Designing a minibinder against a bacterial 8-oxo-dGTP diphosphatase

The target was an 8-oxo-dGTP diphosphatase from a Planctomycetaceae bacterium, possibly a single domain of the full protein. Its site was a stretch of strands bordered by loops and a helix, with both hydrophobic and charged side chains. Every structure and outcome described here was computed, and none rests on a binding measurement.

Target sequence: MTKPTKIAIAVVKNGDRFLVGQRSQDQVLAGFWEFPGGKIEAGESDLEAAVRECFEETGVTVAAVGRYLTVEHSYKHGDLQLSFIACEPQTTSCALNQPFCWVDREQLAELAFPEANTAIVEQLRSQRDIVRPIRE

Starting binder, 75 residues: GEGEPFVLSDEDFKLLYRAHYDYHPKIDVTFEQLKKLGEKYKHSSEFRKLVERAKTDKKAQKELADLIMEFLDEQ

Co-folded model of the target and the binder:
Amino acid sequence: MTKPTKIAIAVVKNGDRFLVGQRSQDQVLAGFWEFPGGKIEAGESDLEAAVRECFEETGVTVAAVGRYLTVEHSYKHGDLQLSFIACEPQTTSCALNQPFCWVDREQLAELAFPEANTAIVEQLRSQRDIVRPIRE
Amino acid sequence: GEGEPFVLSDEDFKLLYRAHYDYHPKIDVTFEQLKKLGEKYKHSSEFRKLVERAKTDKKAQKELADLIMEFLDEQ
Repeated sequence: MTKPTKIAIAVVKNGDRFLVGQRSQDQVLAGFWEFPGGKIEAGESDLEAAVRECFEETGVTVAAVGRYLTVEHSYKHGDLQLSFIACEPQTTSCALNQPFCWVDREQLAELAFPEANTAIVEQLRSQRDIVRPIRE
Repeated sequence: GEGEPFVLSDEDFKLLYRAHYDYHPKIDVTFEQLKKLGEKYKHSSEFRKLVERAKTDKKAQKELADLIMEFLDEQ
């Protein structure tokens, strides 16, 4: 029996800019871009995980405001679930941990993201901010 | 009988790591884990063919990423 692996991704929007980072120190992955995020821990919601991982990785304190989408991937003896959580910064004046920076929406489609991020990048590129609100 | 064992090259390890990251970017994998995976499949002609196909074929890269996830779940 296998348990699904659940990941929360913080899609942090500030105006028309998004919080992403370009990997530069990993020779194999250099040049790829990423959103903050990580595994959802026991007793933690996807919203809480997105907020926690965002702060841990980028130094930015955010509020989760909804869910963009979920990507599910099944393989022979397991499942992966990535939840893309809509977040807003609670302050805009904090120092960012490298390599994270604010990137204009228009530029997102020009960046190299992992295949797992194709759906969210396409949604953001289309300027369709369809976010499922929290408990409405 | 089995054929000659397949030994992953440095470039093969980079391919595995890259394929894994491409589909499972928030799930860590280590060199030691990939080395153990290589040992598990060193006599698998299917694995050898998959790694070779993954050098140029995105569908094979996804299959390789899935295989790595299966292996990680077994650990």

The binder's first helix lay against the target's Val28, Leu29 and Phe32 and reached target Glu115. The following loop placed binder Lys26 among the target's strands, beside target Glu34, and the fourth helix ran along target His73, Tyr75 and His77. Each mutant was made from the running best, initially this design, and compared with it. All swaps refer to binder residues.

The first mutant, p.Lys14Leu + p.Asp73Asn, gave a large predicted loss. Binder Lys14, in the first helix, had rested on target Val28, and binder Asp73, in the fourth, had hydrogen-bonded to target Tyr75. The mutant could not be placed reliably, so its new contacts were unknown. Asparagine is a weaker hydrogen-bond acceptor than aspartate, which may have mattered, but either swap could have been responsible.

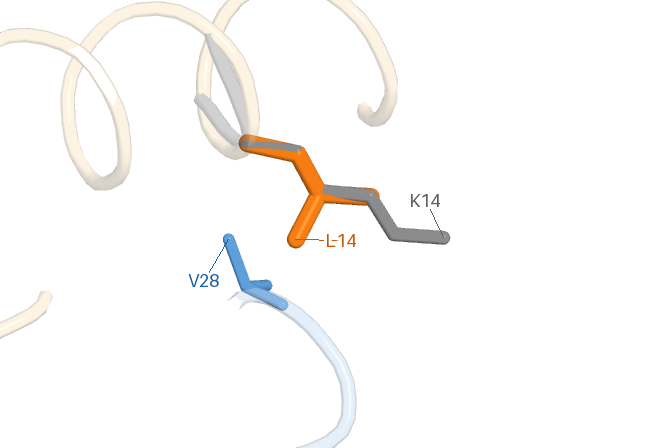
The p.Lys14Leu swap overlaid on the earlier pose near target Val28, with the old side chain gray, the new one orange and target residues blue. These views use one predicted model apiece and draw its polar contacts as dashes; the text follows the consensus of the predictions, so the two can differ.

With p.Lys26Pro + p.Lys62Gln + p.Met69Pro, computed binding went down sharply, and no dependable pose emerged. Binder Lys26 had lain against target Ile7, Ile9, Gly37 and Gly38, forming a salt bridge with target Glu34 and a hydrogen bond to the backbone of target Phe35. Proline offers neither that reach nor that charge. Binder Lys62 and Met69 had touched target His73 and Tyr75 respectively, and a proline at 69 could also have distorted the fourth helix.

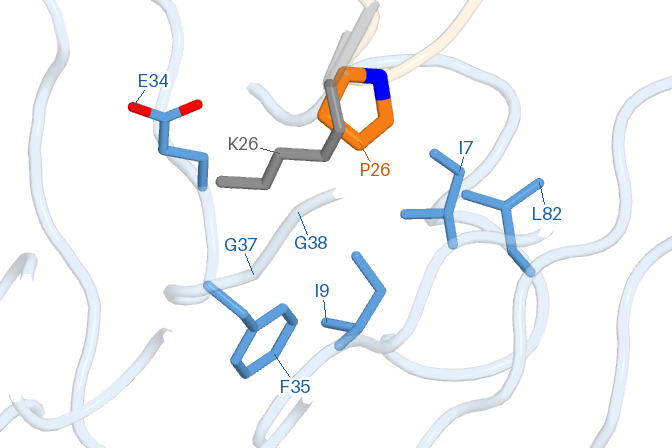
The p.Lys26Pro swap with target Ile7, Ile9, Glu34, Phe35, Gly37 and Gly38.

Next, p.Tyr21Trp + p.Tyr23Lys left computed binding about level, and neither swap was kept. In the first helix, Trp21 retained tyrosine's contacts with target Leu29, Phe32 and Pro114, trading target Arg23 for Phe113. Binder residue 23 moved from target Glu115 to His73. Binder Lys26 and Lys62 gained salt bridges to target Glu57 and Glu115 respectively, while binder Lys62 lost its contact with target His73 and binder Asp66 its hydrogen bond there. These changes may have offset one another.

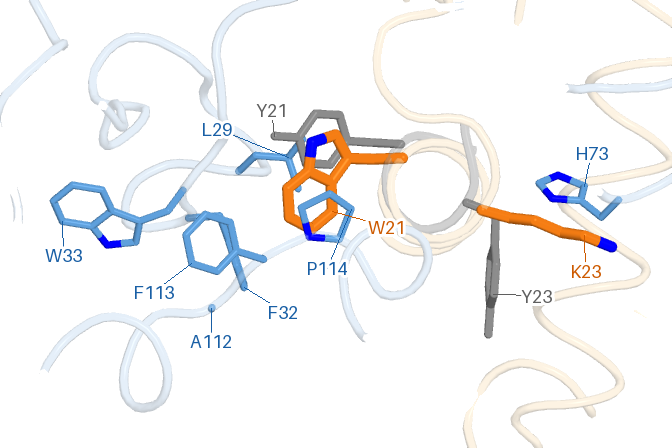
The swaps p.Tyr21Trp + p.Tyr23Lys with target Leu29, Phe32, His73, Phe113 and Pro114.

The mutant p.Lys26Leu + p.Met69Gln brought a predicted loss, with its position on the target unresolved. Leucine could in principle suit the target's Ile7 and Ile9, but it cannot pair with target Glu34. Glutamine also put a more polar group where methionine had met the ring of target Tyr75.

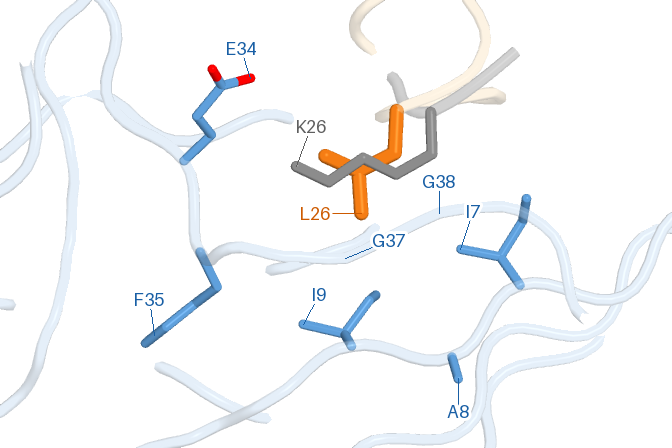
The p.Lys26Leu swap with target Ile7, Ile9, Glu34, Gly37 and Gly38.

For p.Asp22Ser + p.Tyr23Glu, the predicted loss was large and no trustworthy complex was found. Binder Asp22 had made backbone-to-backbone hydrogen bonds with target Glu115 and Ala116, as well as a side-chain bond to the backbone of Glu115. Serine may have been too short for the latter. The other swap exchanged a ring lying on target Glu115 for a like charge, a plausible source of repulsion.

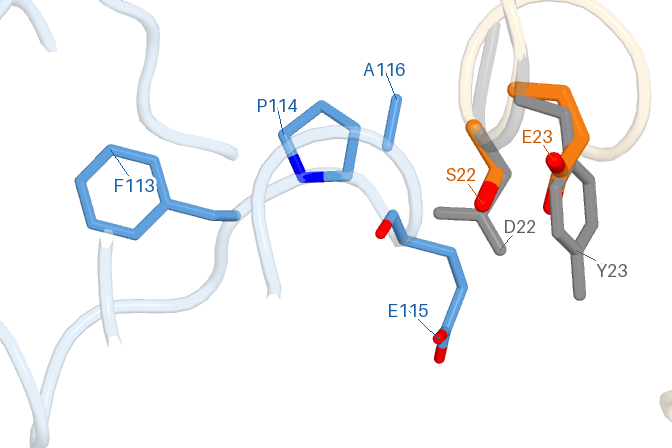
The swaps p.Asp22Ser + p.Tyr23Glu overlaid on the earlier pose near target Pro114, Glu115 and Ala116.

Computed binding went up with p.Tyr17Ile + p.Asp22Asn + p.Glu70Asp, which became the running best. In the first helix, Ile17 covered target Val28 and Leu29 as tyrosine had, and binder Arg18 now touched Val28 too. Binder Asn22 preserved aspartate's hydrogen bonds while removing a negative charge beside target Glu115, a possible benefit. In the fourth helix, the shorter Asp70 still met target Tyr75 and Lys76 and bonded to the backbone of target His77, but gave up its bonds to the His77 side chain and Lys76 backbone. No single swap could be credited.

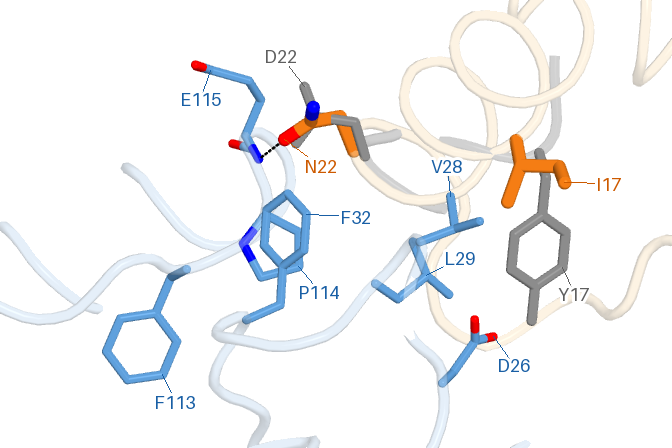
The swaps p.Asp22Asn + p.Tyr17Ile with target Val28, Leu29, Pro114 and Glu115.

A large predicted loss followed p.Lys14Tyr + p.Tyr21Phe + p.Met69Gly, whose binding mode remained uncertain. The previous side chains had touched target Val28, the patch around target Phe32, and target Tyr75, in that order. Glycine removed the side chain facing Tyr75 and tends to destabilize helices, making it a reasonable suspect, although the bulky ring at 14 might also have interfered.

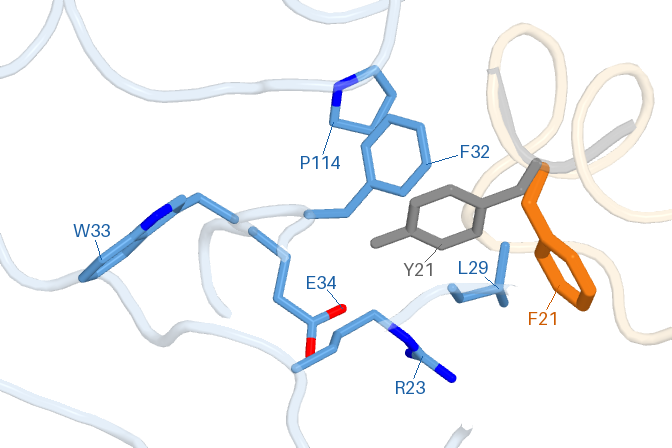
The p.Tyr21Phe swap overlaid on the earlier pose among target Arg23, Leu29, Phe32 and Pro114.

The pair p.Arg18Ile + p.Asp66Glu produced a predicted gain and was carried forward. Binder Ile18 stayed on target Val28 but gave up arginine's hydrogen bond to that residue's backbone. Binder Glu66 remained against target Tyr75, without aspartate's bond to target His73 in this model. Elsewhere, binder Pro25 reached target Leu82 and binder Asp70 bonded to the backbone of target Lys76. A hydrophobic side chain may have suited Val28 better, though the contacts did not clearly explain the gain.

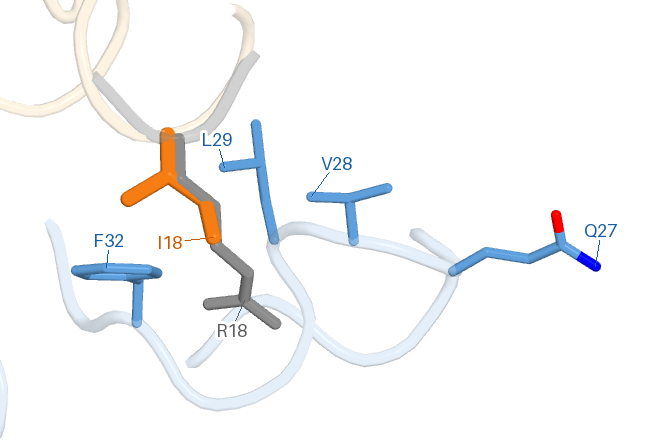
The p.Arg18Ile swap with target Gln27, Val28, Leu29 and Phe32.

Under p.Asn22Ser + p.Lys26Arg + p.Glu74Gln, computed binding went down steeply. Binder Ser22 kept the backbone pairing with target Glu115 and Ala116 but lost the side-chain bond and packing at Glu115. Binder Arg26 formed salt bridges with target Glu34 and Glu57, yet came close to the positive target Arg23, left target Gly38, and moved its hydrogen bond from the backbone of target Phe35 to that of Gly37. Binder Gln74, in the fourth helix, bonded to target His77, which glutamate had only grazed. The new bonds did not compensate, perhaps because arginine fitted poorly or serine anchored less well.

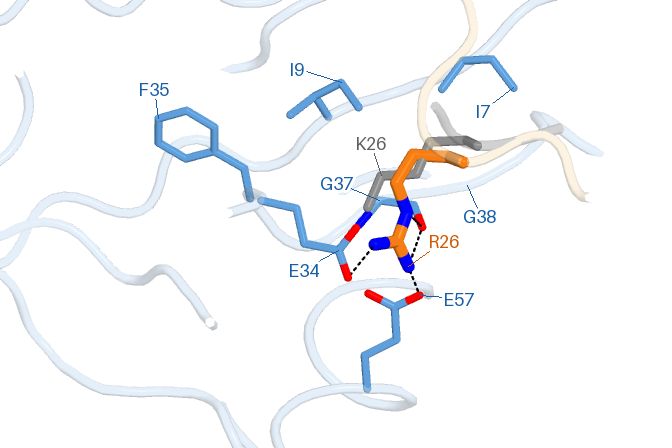
The p.Lys26Arg swap with target Ile7, Ile9, Glu34, Phe35, Gly37 and Glu57.

The combination p.Lys26Met + p.Ile27Glu + p.Glu66Asn showed a large predicted loss and yielded no credible pose. Methionine resembles lysine in shape but lacks the charged tip that had engaged target Glu34. Next door in the loop, glutamate replaced a hydrophobic contact with target Thr5, while asparagine shortened the side chain lying on target Tyr75. The missing salt bridge was one plausible cause.

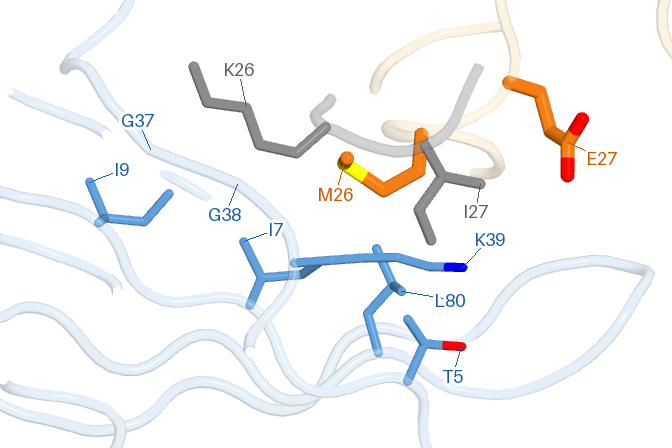
The swaps p.Lys26Met + p.Ile27Glu with target Thr5, Ile7, Ile9, Gly37 and Lys39.

With p.Tyr21Phe + p.His24Phe came a predicted gain, and this mutant took over as the running best. Binder Phe21 kept its packing on target Arg23, Leu29, Phe32 and Pro114, shedding a hydrogen bond that tyrosine had made to target Glu34 in the preceding design. In the loop, His24 had touched only target Leu80, whereas Phe24 also met target His73 and Tyr75. This broader nonpolar contact may have outweighed the lost bond and the disappearance of the contacts with target Leu82 and the target Lys76 backbone. Phe21 had also appeared in an earlier predicted loss, which now pointed toward its companion swaps.

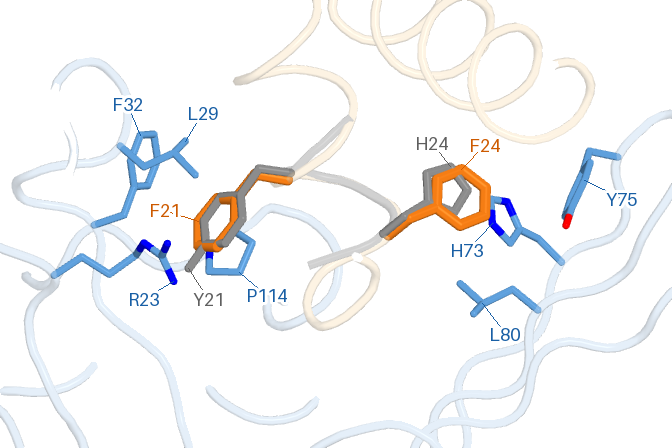
The swaps p.Tyr21Phe + p.His24Phe with target Arg23, Leu29, Phe32, His73, Tyr75 and Leu80.

Computed binding went far down for p.Phe24Ala + p.Pro25Arg, and the complex could not be modelled with confidence. Alanine removed the ring that had spanned target His73, Tyr75 and Leu80. Arginine replaced a compact, rigid residue lying on target Pro114 and Ala116, so both the packing and the shape of the binder's loop may have suffered.

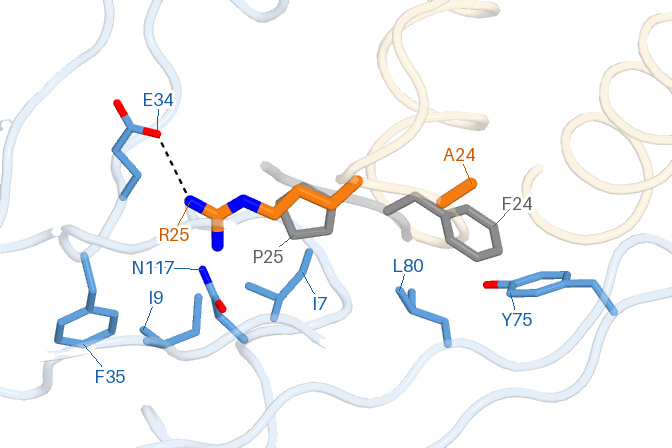
The swaps p.Pro25Arg + p.Phe24Ala with target Ile7, Ile9, Glu34, Tyr75 and Leu80.

The mutant p.Pro25Ala + p.Ile27Leu + p.Lys62Glu registered a predicted loss. Binder Ala25 still touched target Pro114 but no longer Ala116. Binder Leu27 added target Ile7 to isoleucine's contacts with target Thr5 and Lys39, and binder Glu62 remained on target His73. A looser loop without proline, or a new negative charge not far from target Glu115, could have accounted for the result.

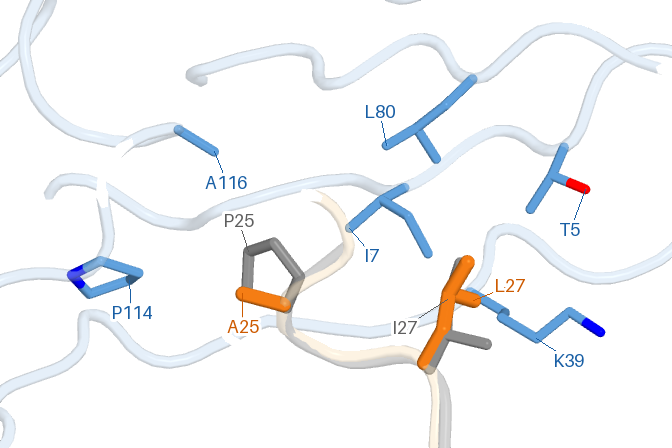
The swaps p.Ile27Leu + p.Pro25Ala with target Thr5, Ile7, Lys39, Pro114 and Ala116.

Little changed in computed binding with p.Ile17Thr + p.Glu66His, so the running best stood. Threonine, branched like isoleucine, kept the contacts with target Val28 and Leu29. Binder His66 stayed on target Tyr75 but lost the packing and hydrogen bond that Glu66 made with target His73 in the running best. Binder Tyr23 gained a backbone hydrogen bond with that histidine, possibly compensating.

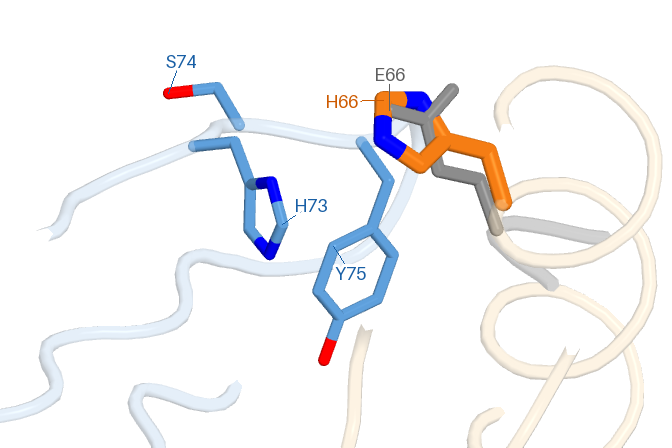
The p.Glu66His swap with target His73, Ser74 and Tyr75.

The swaps p.Phe21Tyr + p.Glu66Asp gave no appreciable predicted change and were not retained. Binder Tyr21 packed as phenylalanine had and added a hydrogen bond to the backbone of target Trp33. Binder Asp66 still bonded to target His73 and touched target Tyr75, though it no longer packed on His73. Since both swaps restored starting residues at little apparent cost, they suggested, without isolating them, that Ile18 and Phe24 had mattered more in the earlier gains.

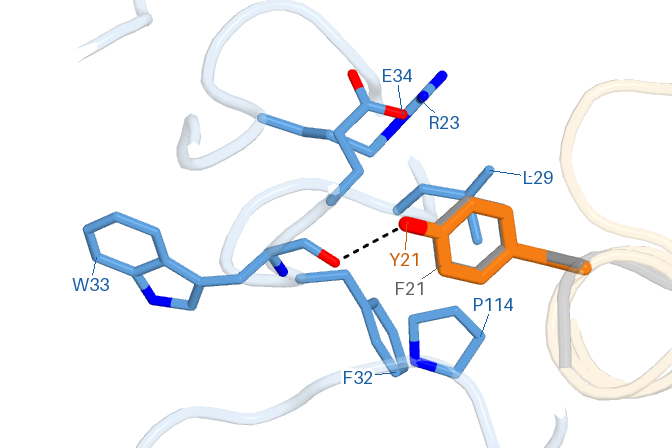
The p.Phe21Tyr swap with target Arg23, Leu29, Phe32, Trp33 and Pro114.

For p.Tyr23Ser + p.Asp73Asn, computed binding went down by a wide margin. Binder Ser23 lost tyrosine's packing on target Glu115 and only brushed target Leu80 and Ala116. Binder Asn73 lost the hydrogen bond to target Tyr75, making just glancing contact with it and with target Lys3 and His77. A new salt bridge from binder Lys26 to target Glu57 did not make up the difference. Both mutants containing Asn73 had now fared poorly, although each carried another swap.

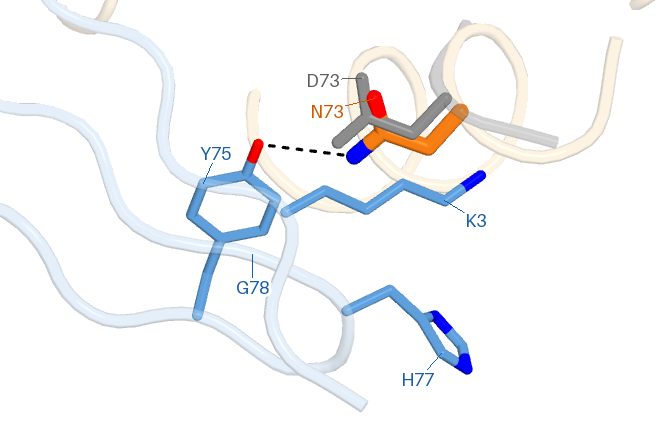
The p.Asp73Asn swap with target Lys3, Tyr75, His77 and Gly78.

The mutant p.Phe24Gln + p.Lys26Ile resulted in a large predicted loss, with no settled position on the target. Glutamine removed the ring against target His73, Tyr75 and Leu80, and isoleucine could not reproduce lysine's bonds to target Glu34 and the Phe35 backbone. Losing both probably left the loop with little grip.

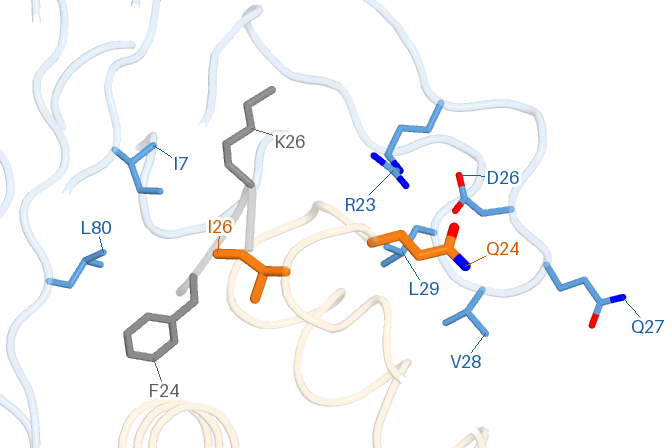
The swaps p.Lys26Ile + p.Phe24Gln overlaid on the earlier pose, with target Ile7, Arg23, Val28, Leu29 and Leu80.

The overall best was therefore the design reached with p.Tyr21Phe + p.His24Phe. Relative to the start, it carried p.Tyr17Ile + p.Arg18Ile + p.Tyr21Phe + p.Asp22Asn + p.His24Phe + p.Asp66Glu + p.Glu70Asp, and showed a large predicted gain with a confidently modelled interface.

Final sequence: GEGEPFVLSDEDFKLLIIAHFNYFPKIDVTFEQLKKLGEKYKHSSEFRKLVERAKTDKKAQKELAELIMDFLDEQ

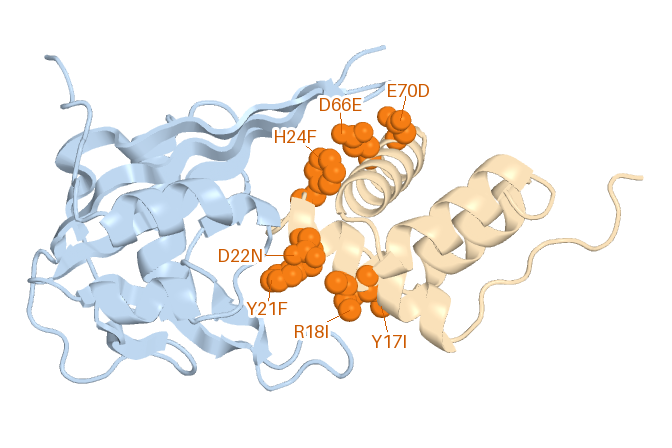
The whole final complex, with the target pale blue, the binder pale orange and side chains that differ from the start as orange spheres.

The predictions favored a binder loop with Lys26 reaching past target Ile7 and Ile9 to Glu34. Every mutant that replaced this lysine, even with arginine, showed a predicted loss. Beside it, they favored phenylalanine at 24 against target His73, Tyr75 and Leu80, proline at 25 against target Pro114 and Ala116, and isoleucine at 27 against target Thr5 and Lys39.

In the first helix, they favored an aromatic ring at 21, with phenylalanine, tyrosine and tryptophan all tolerated, and asparagine at 22 to bond with the backbone of target Glu115. Branched side chains at 17 and 18 suited the patch around target Val28. Position 23 accepted tyrosine or lysine, and Lys14 was best left alone. In the fourth helix, the favored design kept Lys58 paired with target Glu115, Lys62 on target His73, and Met69, Asp70 and Asp73 against target Tyr75, while position 66 accepted glutamate, aspartate or histidine.

The predictions argued against serine at 22, serine or glutamate at 23, alanine or glutamine at 24, asparagine at 73, and replacing Pro25 or Met69. Because every mutant combined swaps, these preferences remained inferences, firmest where the same pattern recurred alongside different partners.